Engineer: Let's start with a tryptophan. It sits in a loop of the target, a sugar ABC transporter substrate-binding protein from Hyphomicrobiales, and offers a broad aromatic surface beside an isoleucine and a tyrosine. The binder is a nanobody of 118 residues. Here are both chains, numbered sequentially as shown rather than by an antibody scheme.

Target: LGLSVAATNGSGAPIAEPVTKKMIDDMGGKGELLALTYRTGEVCRNRETLMDKMLESHADIKVTKNEVRIPGYFEDGAQYANAWLASHPPGDEKLAIWGCWDDPAIGAIGSLRSQARDDVMVYGVNGNAQAIENIKNGHMTATAWEDSYTEGYNMVKLLADIKKAGADWKPQAVEVPAVLITRDTVEDFLKQHPDAVQ

Starting binder: QVQLVESGGGLVQAGGSLRLSCAASRSDSSYVPTGWYRQAPGKQRELVADITVGGKTEYADSVKGRFTIARDNAKNTAYLQMNSLKPEDTAVYYCNARDVKDGRPKLWGQGTQVTVSS

Predicted starting complex, target first:
């Protein structure tokens, strides 16, 4: 009975929306974007599809896509960024790197740092410890985190609602709130969620 | 909430051995420990070893023949046997677990220090 809700809640795309919106806003709707993708996994396909849809109204953002491996995503992120930087020197254009999750984007940061490129904005997803450290240090621009307590509560509530409704249950989307983490908000985030960065 | 519990790090003389283990803090976890990574100060985190639930392994060239990764699927635990340790193996070692739903790396351990003295 709950199969449709589980599939909707498991898509993985909603957490990427606020960070992708932040990226587009930071770019002012114009510039060059390197997207580090992963098409073997459904979550990253869904996030890529969401990004593509959001970019439909921003034709002045030119996108290069490169797919990373698992394992090998740190190395691939660094290699793809290195190659991309060769044709994207510092200048007036806004430059951004989007990772389907934090780790390929962290790999790309390695190349940015080795080339002293502080003009490229970097975006990820998950809010893992390495991403948080890179946000504090100014190497990563933003990531997004989802509250696992709220996720667990919503799942328990969903199961209770299914039991109460029985055969009358209708599939529903259940959203898990995403928390956008930036340099300006990371310290407040850590105060509110002291166990999140483990 | 689910955390990865790493153990087995420490100080050892060159030529010695250590065995790292990594398990989810809950036995019914949606996360499967599959990989070991390491990070020395000032360096990027790098793959050491990865093993799928099906037993397919991958190793960094620098550790082949010295390190062995294994899983106990019943305990949902990954192990890294490190033999013939060298000073250049000194680093913080991190466990990574993949999300069961999509196989993507999701959960990282807090790391365990391995220090190899000459």
């Amino acid at each position: 009975l709950g199969l449709s809700v589980a599939a909707t809640n498991g898509s993985g795309a909603p957490i990427a929306e606020p960070v992708t919106k932040k990226m587009i806003d930071d770019m002012g709707g114009k510039g060059e974007l390197l997207a580090l993708t992963y098409r073997t996994g459904e979550v990253c396909r869904n996030r890529e599809t969401l990004m593509d849809k959001m970019l439909e109204s921003h034709a002045d953002i030119k996108v290069t896509k490169n797919e990373v491996r698992i394992p090998g995503y740190f190395e691939d992120g660094a290699q793809y960024a290195n190659a991309w930087l060769a044709s994207h020197p510092p200048g007036d254009e806004k430059l951004a790197i989007w990772g389907c999750w934090d780790d390929p984007a962290i790999g790309a940061i390695g190349s940015l740092r080795s080339q002293a490129r502080d003009d490229v904005m970097v975006y990820g997803v998950n809010g893992n410890a390495q991403a948080i450290e890179n946000i504090k240090n100014g190497h990563m621009t933003a990531t997004a985190w989802e509250d696992s307590y709220t996720e667990g509560y919503n799942m328990v509530k969903l199961l209770a609602d299914i039991k109460k409704a029985g055969a009358d249950w209708k599939p529903q989307a259940v959203e898990v709130p995403a928390v956008l983490i930036t340099r300006d908000t990371v310290e407040d985030f850590l105060k509110q969620h002291p166990d999140a960065v483990q | 909430q689910v955390q990865l519990v790493e153990s087995g790090g420490g100080l050892v003389q060159a030529g010695g051995s250590l065995r790292l283990s990594c398990a989810a803090s809950r036995s019914d976890s949606s996360y499967v420990p599959t990989g070991w990574y390491r990070q020395a100060p000032g360096k990027q985190r790098e793959l050491v070893a990865d093993i799928t639930v099906g037993g397919k392994t991958e190793y960094a060239d620098s550790v082949k023949g010295r390190f062995t990764i294994a899983r106990d699927n019943a305990k949902n635990t990954a192990y890294l046997q490190m033999n013939s340790l060298k000073p250049e193996d000194t680093a913080v070692y991190y466990c990574n677990a993949r999300d069961v739903k999509d196989g993507r790396p999701k959960l990282w351990g807090q790391g365990t220090q391995v220090t190899v003295s000459s």

Analyst: That tryptophan is target W101. Everything we say here about structure and binding is computed by structure prediction; none of it has been measured. In the starting model, binder CDR3 covers W101: R104 lies against it, and P105 touches I70, Y73 and W101. D102, also in CDR3, meets target V43. From the framework, Y37 hydrogen-bonds to Y73 and contacts F74, R45 also meets F74, and W108 hydrogen-bonds to D103 while touching F74 and N128. Framework L47 and the CDR2 residues D50 and E58 gather on target P71.

Engineer: The first trial is R104→M in CDR3. The arginine rests on W101, but it also sits near target R47, which carries the same charge. What does methionine do?

Analyst: The modelled interaction gets stronger, so R104→M is carried forward and its design becomes the incumbent. M104 now contacts target Y38, C44, I70 and W101. The likely reason is that an uncharged, nonpolar side chain suits this surface and removes the repulsion from R47.

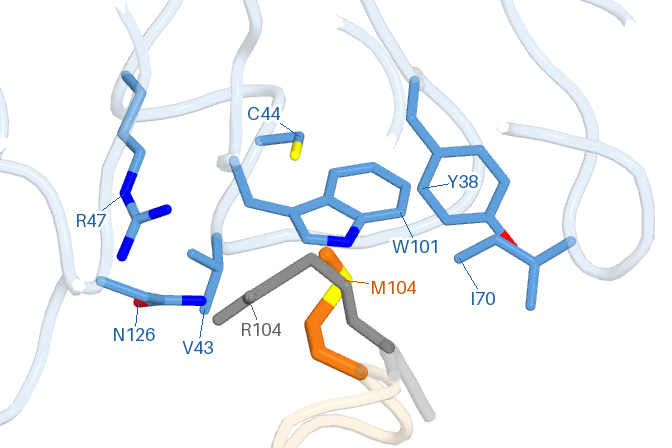
Close-up of R104→M, with the old side chain gray, the new one orange and target residues Y38, V43, C44, R47, I70, W101 and N126 blue. The close-ups each come from a single predicted structure, whose polar contacts are dashed; some don't hold up in repeat predictions, and the text doesn't count them.

Engineer: Next door is P105, whose ring touches target I70, Y73 and W101. The trial is P105→R. Could a longer, charged side chain find more to hold?

Analyst: The replacement is predicted to be strongly damaging, and the incumbent stays. The model no longer settles on a reliable placement, so no new contacts can be read. Presumably a charge is a poor exchange for a compact nonpolar ring among these mostly nonpolar neighbors.

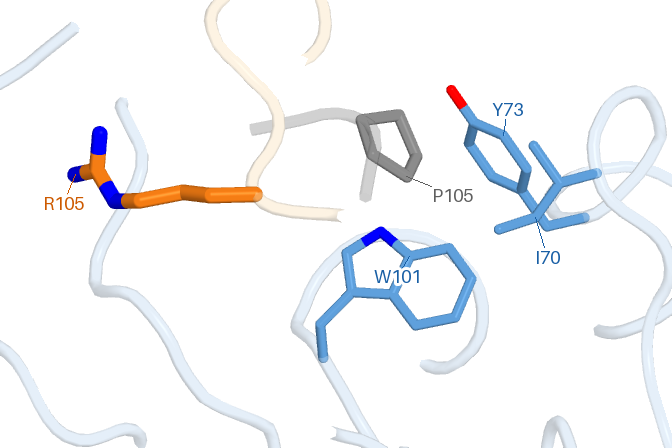
Close-up of P105→R laid onto the incumbent's pose, with target residues I70, Y73 and W101.

Engineer: Now two CDR3 replacements together, R98→Y + L107→T. Binder R98 only grazes target I70 and P71, and L107 has no lasting contact with the target. Is there room for change here?

Analyst: The pair scores far below the incumbent, which is retained. The binding pose becomes unreliable. The old contacts are too slight to explain so large a drop, and nothing here separates the two replacements.

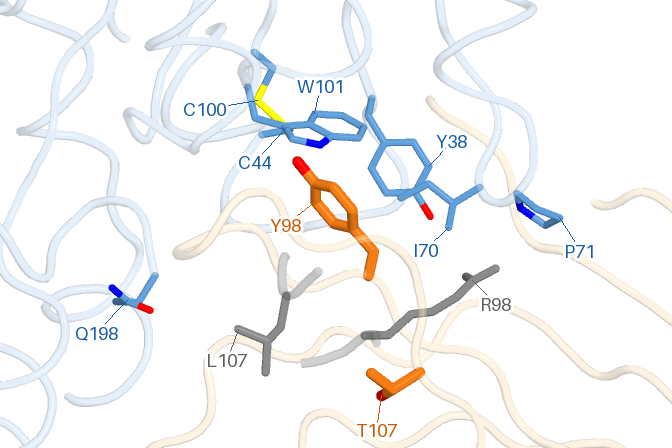
Close-up of R98→Y + L107→T, with target residues Y38, C44, I70, P71, C100, W101 and Q198.

Engineer: Back to P105 and its contacts with I70, Y73 and W101. This trial is P105→D, a shorter side chain with a negative charge. Does the opposite charge fare differently?

Analyst: It is strongly disfavored by the calculation, so P105 remains. Again the prediction offers no trustworthy arrangement. Aspartate, like arginine, puts a charge where proline offers a nonpolar surface, which probably costs favorable contact.

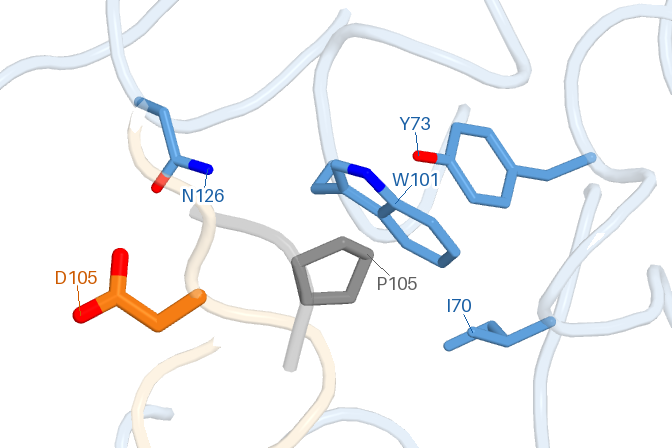
Close-up of P105→D laid onto the incumbent's pose, with target residues I70, Y73, W101 and N126.

Engineer: What about an aromatic there? The trial is D50→R + P105→F. In CDR2, D50 touches target P71; in CDR3, P105 keeps its three contacts with I70, Y73 and W101.

Analyst: Predicted affinity is much lower, and neither replacement is kept. The complex loses its dependable pose. Phenylalanine is nonpolar but much bulkier than proline, so crowding is possible; still, the arginine at 50 changed at the same time, and the blame can't be assigned.

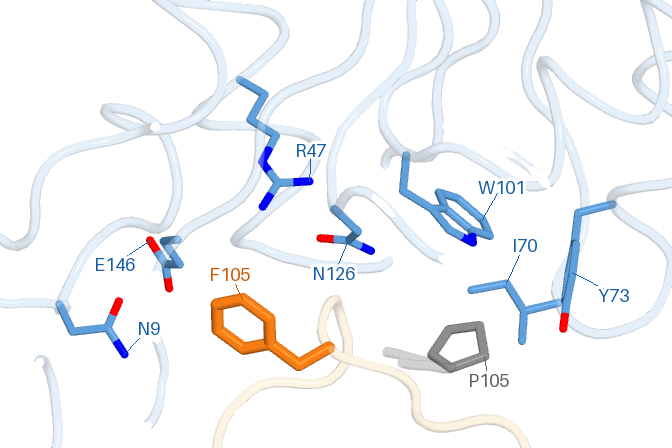
Close-up of P105→F from the D50→R + P105→F trial, laid onto the incumbent's pose, with target residues N9, R47, I70, Y73, W101, N126 and E146.

Engineer: N96, at the start of CDR3, makes only slight contact with target Y73. The trial is N96→F. Might an aromatic ring make more of that tyrosine?

Analyst: The design scores far below the incumbent, so N96 stays. No placement emerges with any confidence. The added bulk may not fit, but asparagine's faint contact with Y73 doesn't by itself account for the size of the loss.

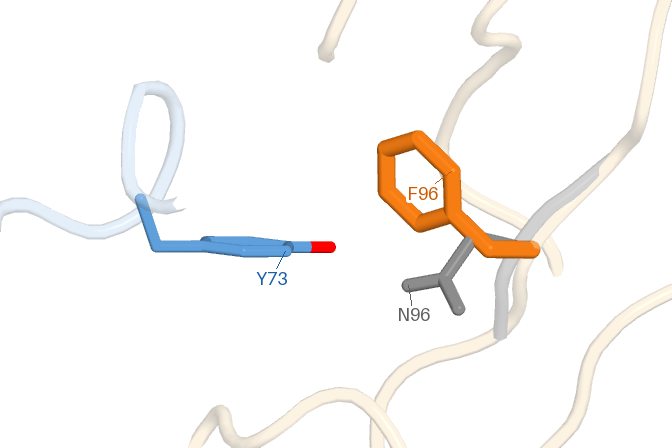
Close-up of N96→F laid onto the incumbent's pose, with target residue Y73.

Engineer: The same position again, this time with a small acid, and with company: N96→D + P105→F. The old residues are the asparagine near Y73 and the proline on I70, Y73 and W101.

Analyst: The modelled interaction gets much weaker, and the incumbent is unchanged. The predicted pose can't be relied on. Aspartate is close to asparagine in size but brings a charge, while phenylalanine brings bulk; either could be at fault, or both.

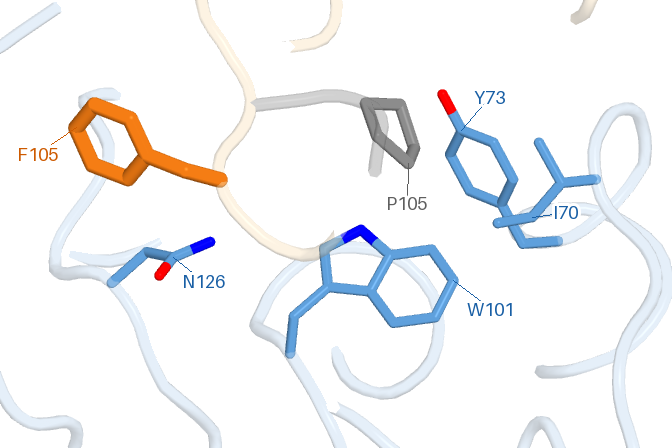
Close-up of P105→F from the N96→D + P105→F trial, laid onto the incumbent's pose, with target residues I70, Y73, W101 and N126.

Engineer: Now D50 by itself, D50→S. The aspartate touches target P71 from CDR2. Does that contact need the charge?

Analyst: Apparently not: the replacement is tolerated, with the prediction about level with the incumbent. With no gain, D50 is kept. S50 still touches P71, though M104 loses its contact with I70. A small side chain seems enough beside an uncharged proline.

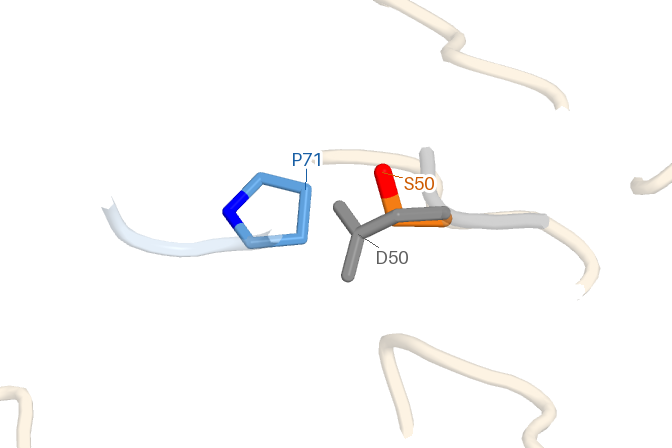
Close-up of D50→S, with target residue P71.

Engineer: N96 once more, with its light touch on Y73. The trial is N96→R, which is long and positively charged. Target D103 is in the neighborhood, so could it help?

Analyst: The calculation strongly disfavors it, and N96 remains. No reliable interface forms, so any attraction to D103 doesn't rescue the design. Arginine is far larger than asparagine, and size may be the trouble, though the contacts don't prove it.

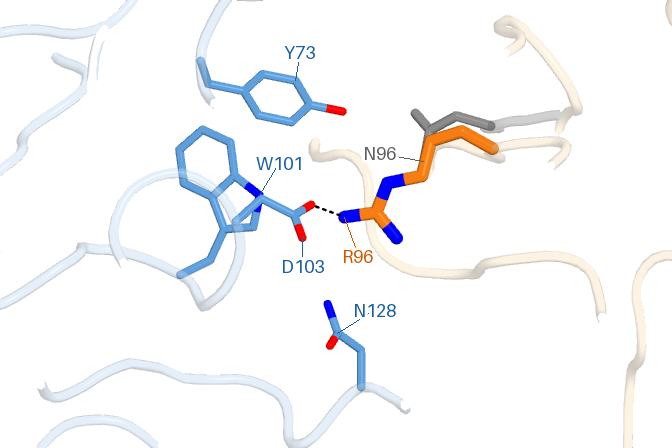
Close-up of N96→R, with target residues Y73, W101, D103 and N128.

Engineer: This trial changes neighbors: M104→R + P105→R. It gives up methionine's contacts with Y38, C44, I70 and W101, along with proline's on I70, Y73 and W101. Can two arginines replace them?

Analyst: Predicted affinity falls far below the incumbent's, and both replacements are dropped. The model finds no convincing pose. Two positive charges replace two nonpolar side chains near target R47, a plausible source of repulsion. P105→R is already damaging alone, so the share due to position 104 is unclear.

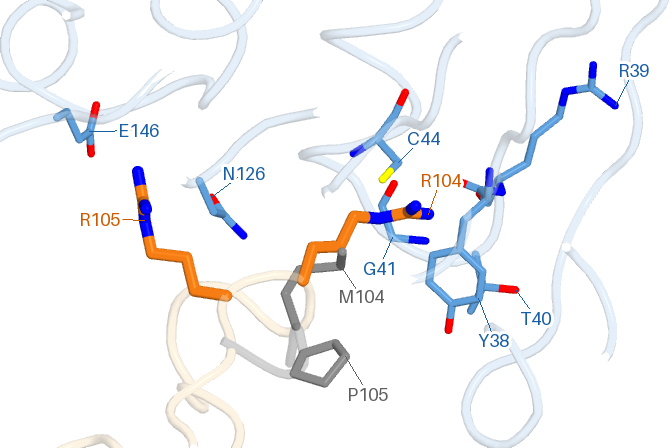
Close-up of M104→R + P105→R laid onto the incumbent's pose, with target residues Y38, R39, T40, G41, C44, N126 and E146.

Engineer: D102, in CDR3, contacts target V43. The trial is D102→W. Valine is nonpolar, so would a large aromatic suit it better?

Analyst: The replacement is predicted to be severely damaging, and D102 stays. The pose is no longer credible. Matching a nonpolar neighbor isn't sufficient here; tryptophan's much greater bulk is the likelier problem.

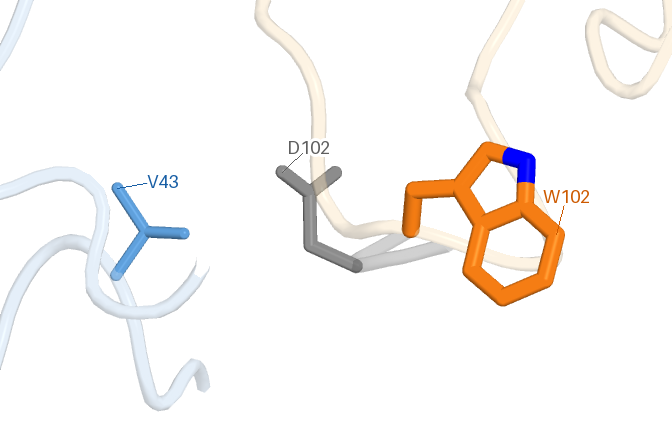
Close-up of D102→W laid onto the incumbent's pose, with target residue V43.

Engineer: Next, D50→L + M104→Q. D50 touches P71, and M104 spans Y38, C44, I70 and W101. Leucine adds a nonpolar side chain, while glutamine is polar but uncharged.

Analyst: Together they score far below the incumbent, which holds its place. The predicted complex is not dependable. Glutamine's polarity may suit the methionine site poorly, but leucine arrives with it, so that remains a suspicion.

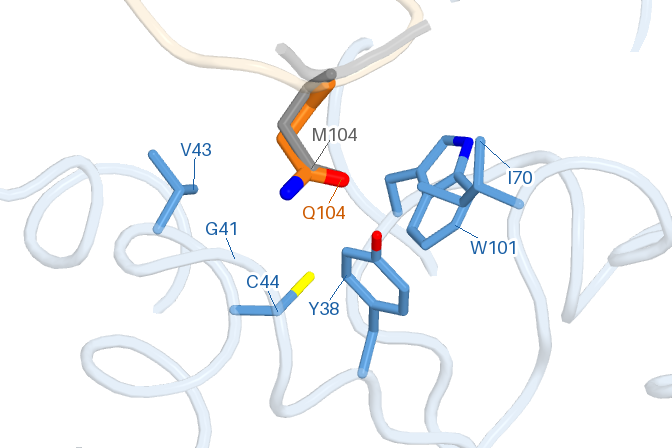
Close-up of M104→Q from the D50→L + M104→Q trial, laid onto the incumbent's pose, with target residues Y38, G41, V43, C44, I70 and W101.

Engineer: P105→G strips the side chain away from I70, Y73 and W101 without adding charge or bulk. Is an empty position acceptable?

Analyst: No, the modelled interaction gets far weaker, and P105 is retained. No firm pose survives. Glycine loses the nonpolar ring and is also more flexible, and either could matter.

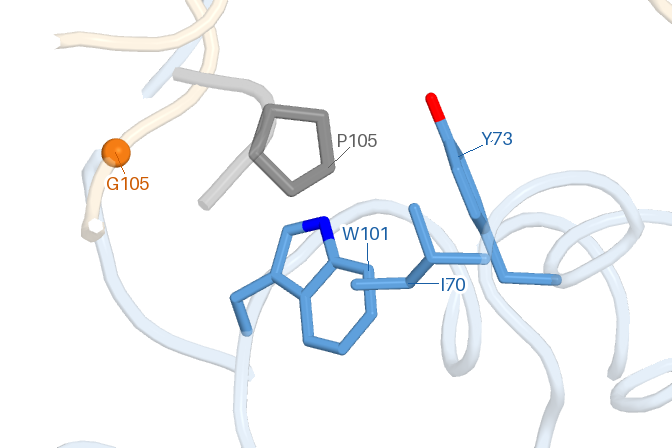
Close-up of P105→G laid onto the incumbent's pose, with target residues I70, Y73 and W101.

Engineer: V53→S + M104→R joins a CDR2 residue without lasting target contact to the methionine on Y38, C44, I70 and W101. What becomes of position 104?

Analyst: The pair is predicted to be highly damaging, and the incumbent stands. The pose shifts: neither S53 nor R104 holds a steady contact, and L47 loses its backbone hydrogen bond to target E75. Losing methionine's nonpolar contacts probably contributes, but the two replacements aren't separated.

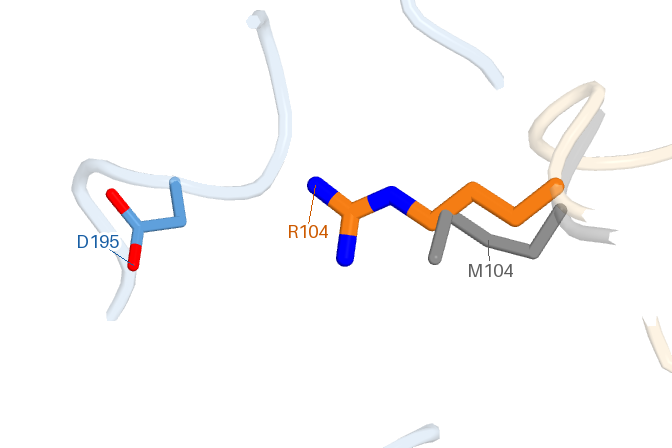
Close-up of M104→R from the V53→S + M104→R trial, with the old binder laid onto the new pose and target residue D195.

Engineer: Now E58→F + K101→G. E58, in CDR2, touches target P71; K101, in CDR3, has no steady target contact. Does an aromatic on the proline pay?

Analyst: The pair is favored by the calculation and scores above the incumbent, so both replacements are carried forward. F58 still meets P71, and G101 remains without steady contact. An aromatic ring against proline is a reasonable explanation, but no trial tests it apart from K101→G.

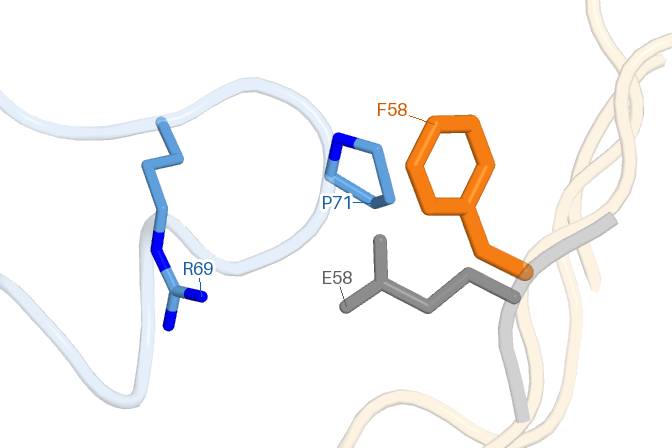
Close-up of E58→F from the E58→F + K101→G trial, with target residues R69 and P71.

Engineer: That was the last trial. Which design finishes best?

Analyst: The one carrying R104→M, E58→F and K101→G. Its predicted binding is far better than the starting design's, and its modelled interface is confident.

Final binder: QVQLVESGGGLVQAGGSLRLSCAASRSDSSYVPTGWYRQAPGKQRELVADITVGGKTFYADSVKGRFTIARDNAKNTAYLQMNSLKPEDTAVYYCNARDVGDGMPKLWGQGTQVTVSS

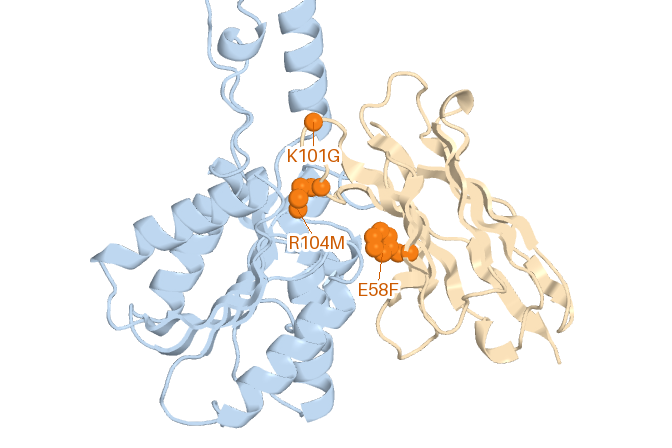
The whole final complex, target pale blue and binder pale orange, with the side chains that differ from the start as orange spheres.

Engineer: So what does this target want from a binder?

Analyst: The predictions favor a nonpolar CDR3 tip over I70 and W101. At 104, methionine beats arginine; glutamine fails only alongside another replacement. At 105, keep proline: arginine, aspartate and glycine each fail alone, and phenylalanine fails in both of its pairings. Keep N96 and D102 too, since phenylalanine or arginine at 96 and tryptophan at 102 are each damaging.

Around P71, position 50 accepts aspartate or serine, while arginine and leucine there are untested alone. Phenylalanine at 58 is promising, with credit shared with glycine at 101. The framework contacts stay in place throughout the final model: Y37 on Y73 and F74, R45 on F74 and Q130, L47 on P71 and E75, and W108 on F74, D103 and N128. No trial changes them, so preserving them is a cautious choice rather than a tested rule. Above all, avoid charge at 105 and added bulk at 96 or 102.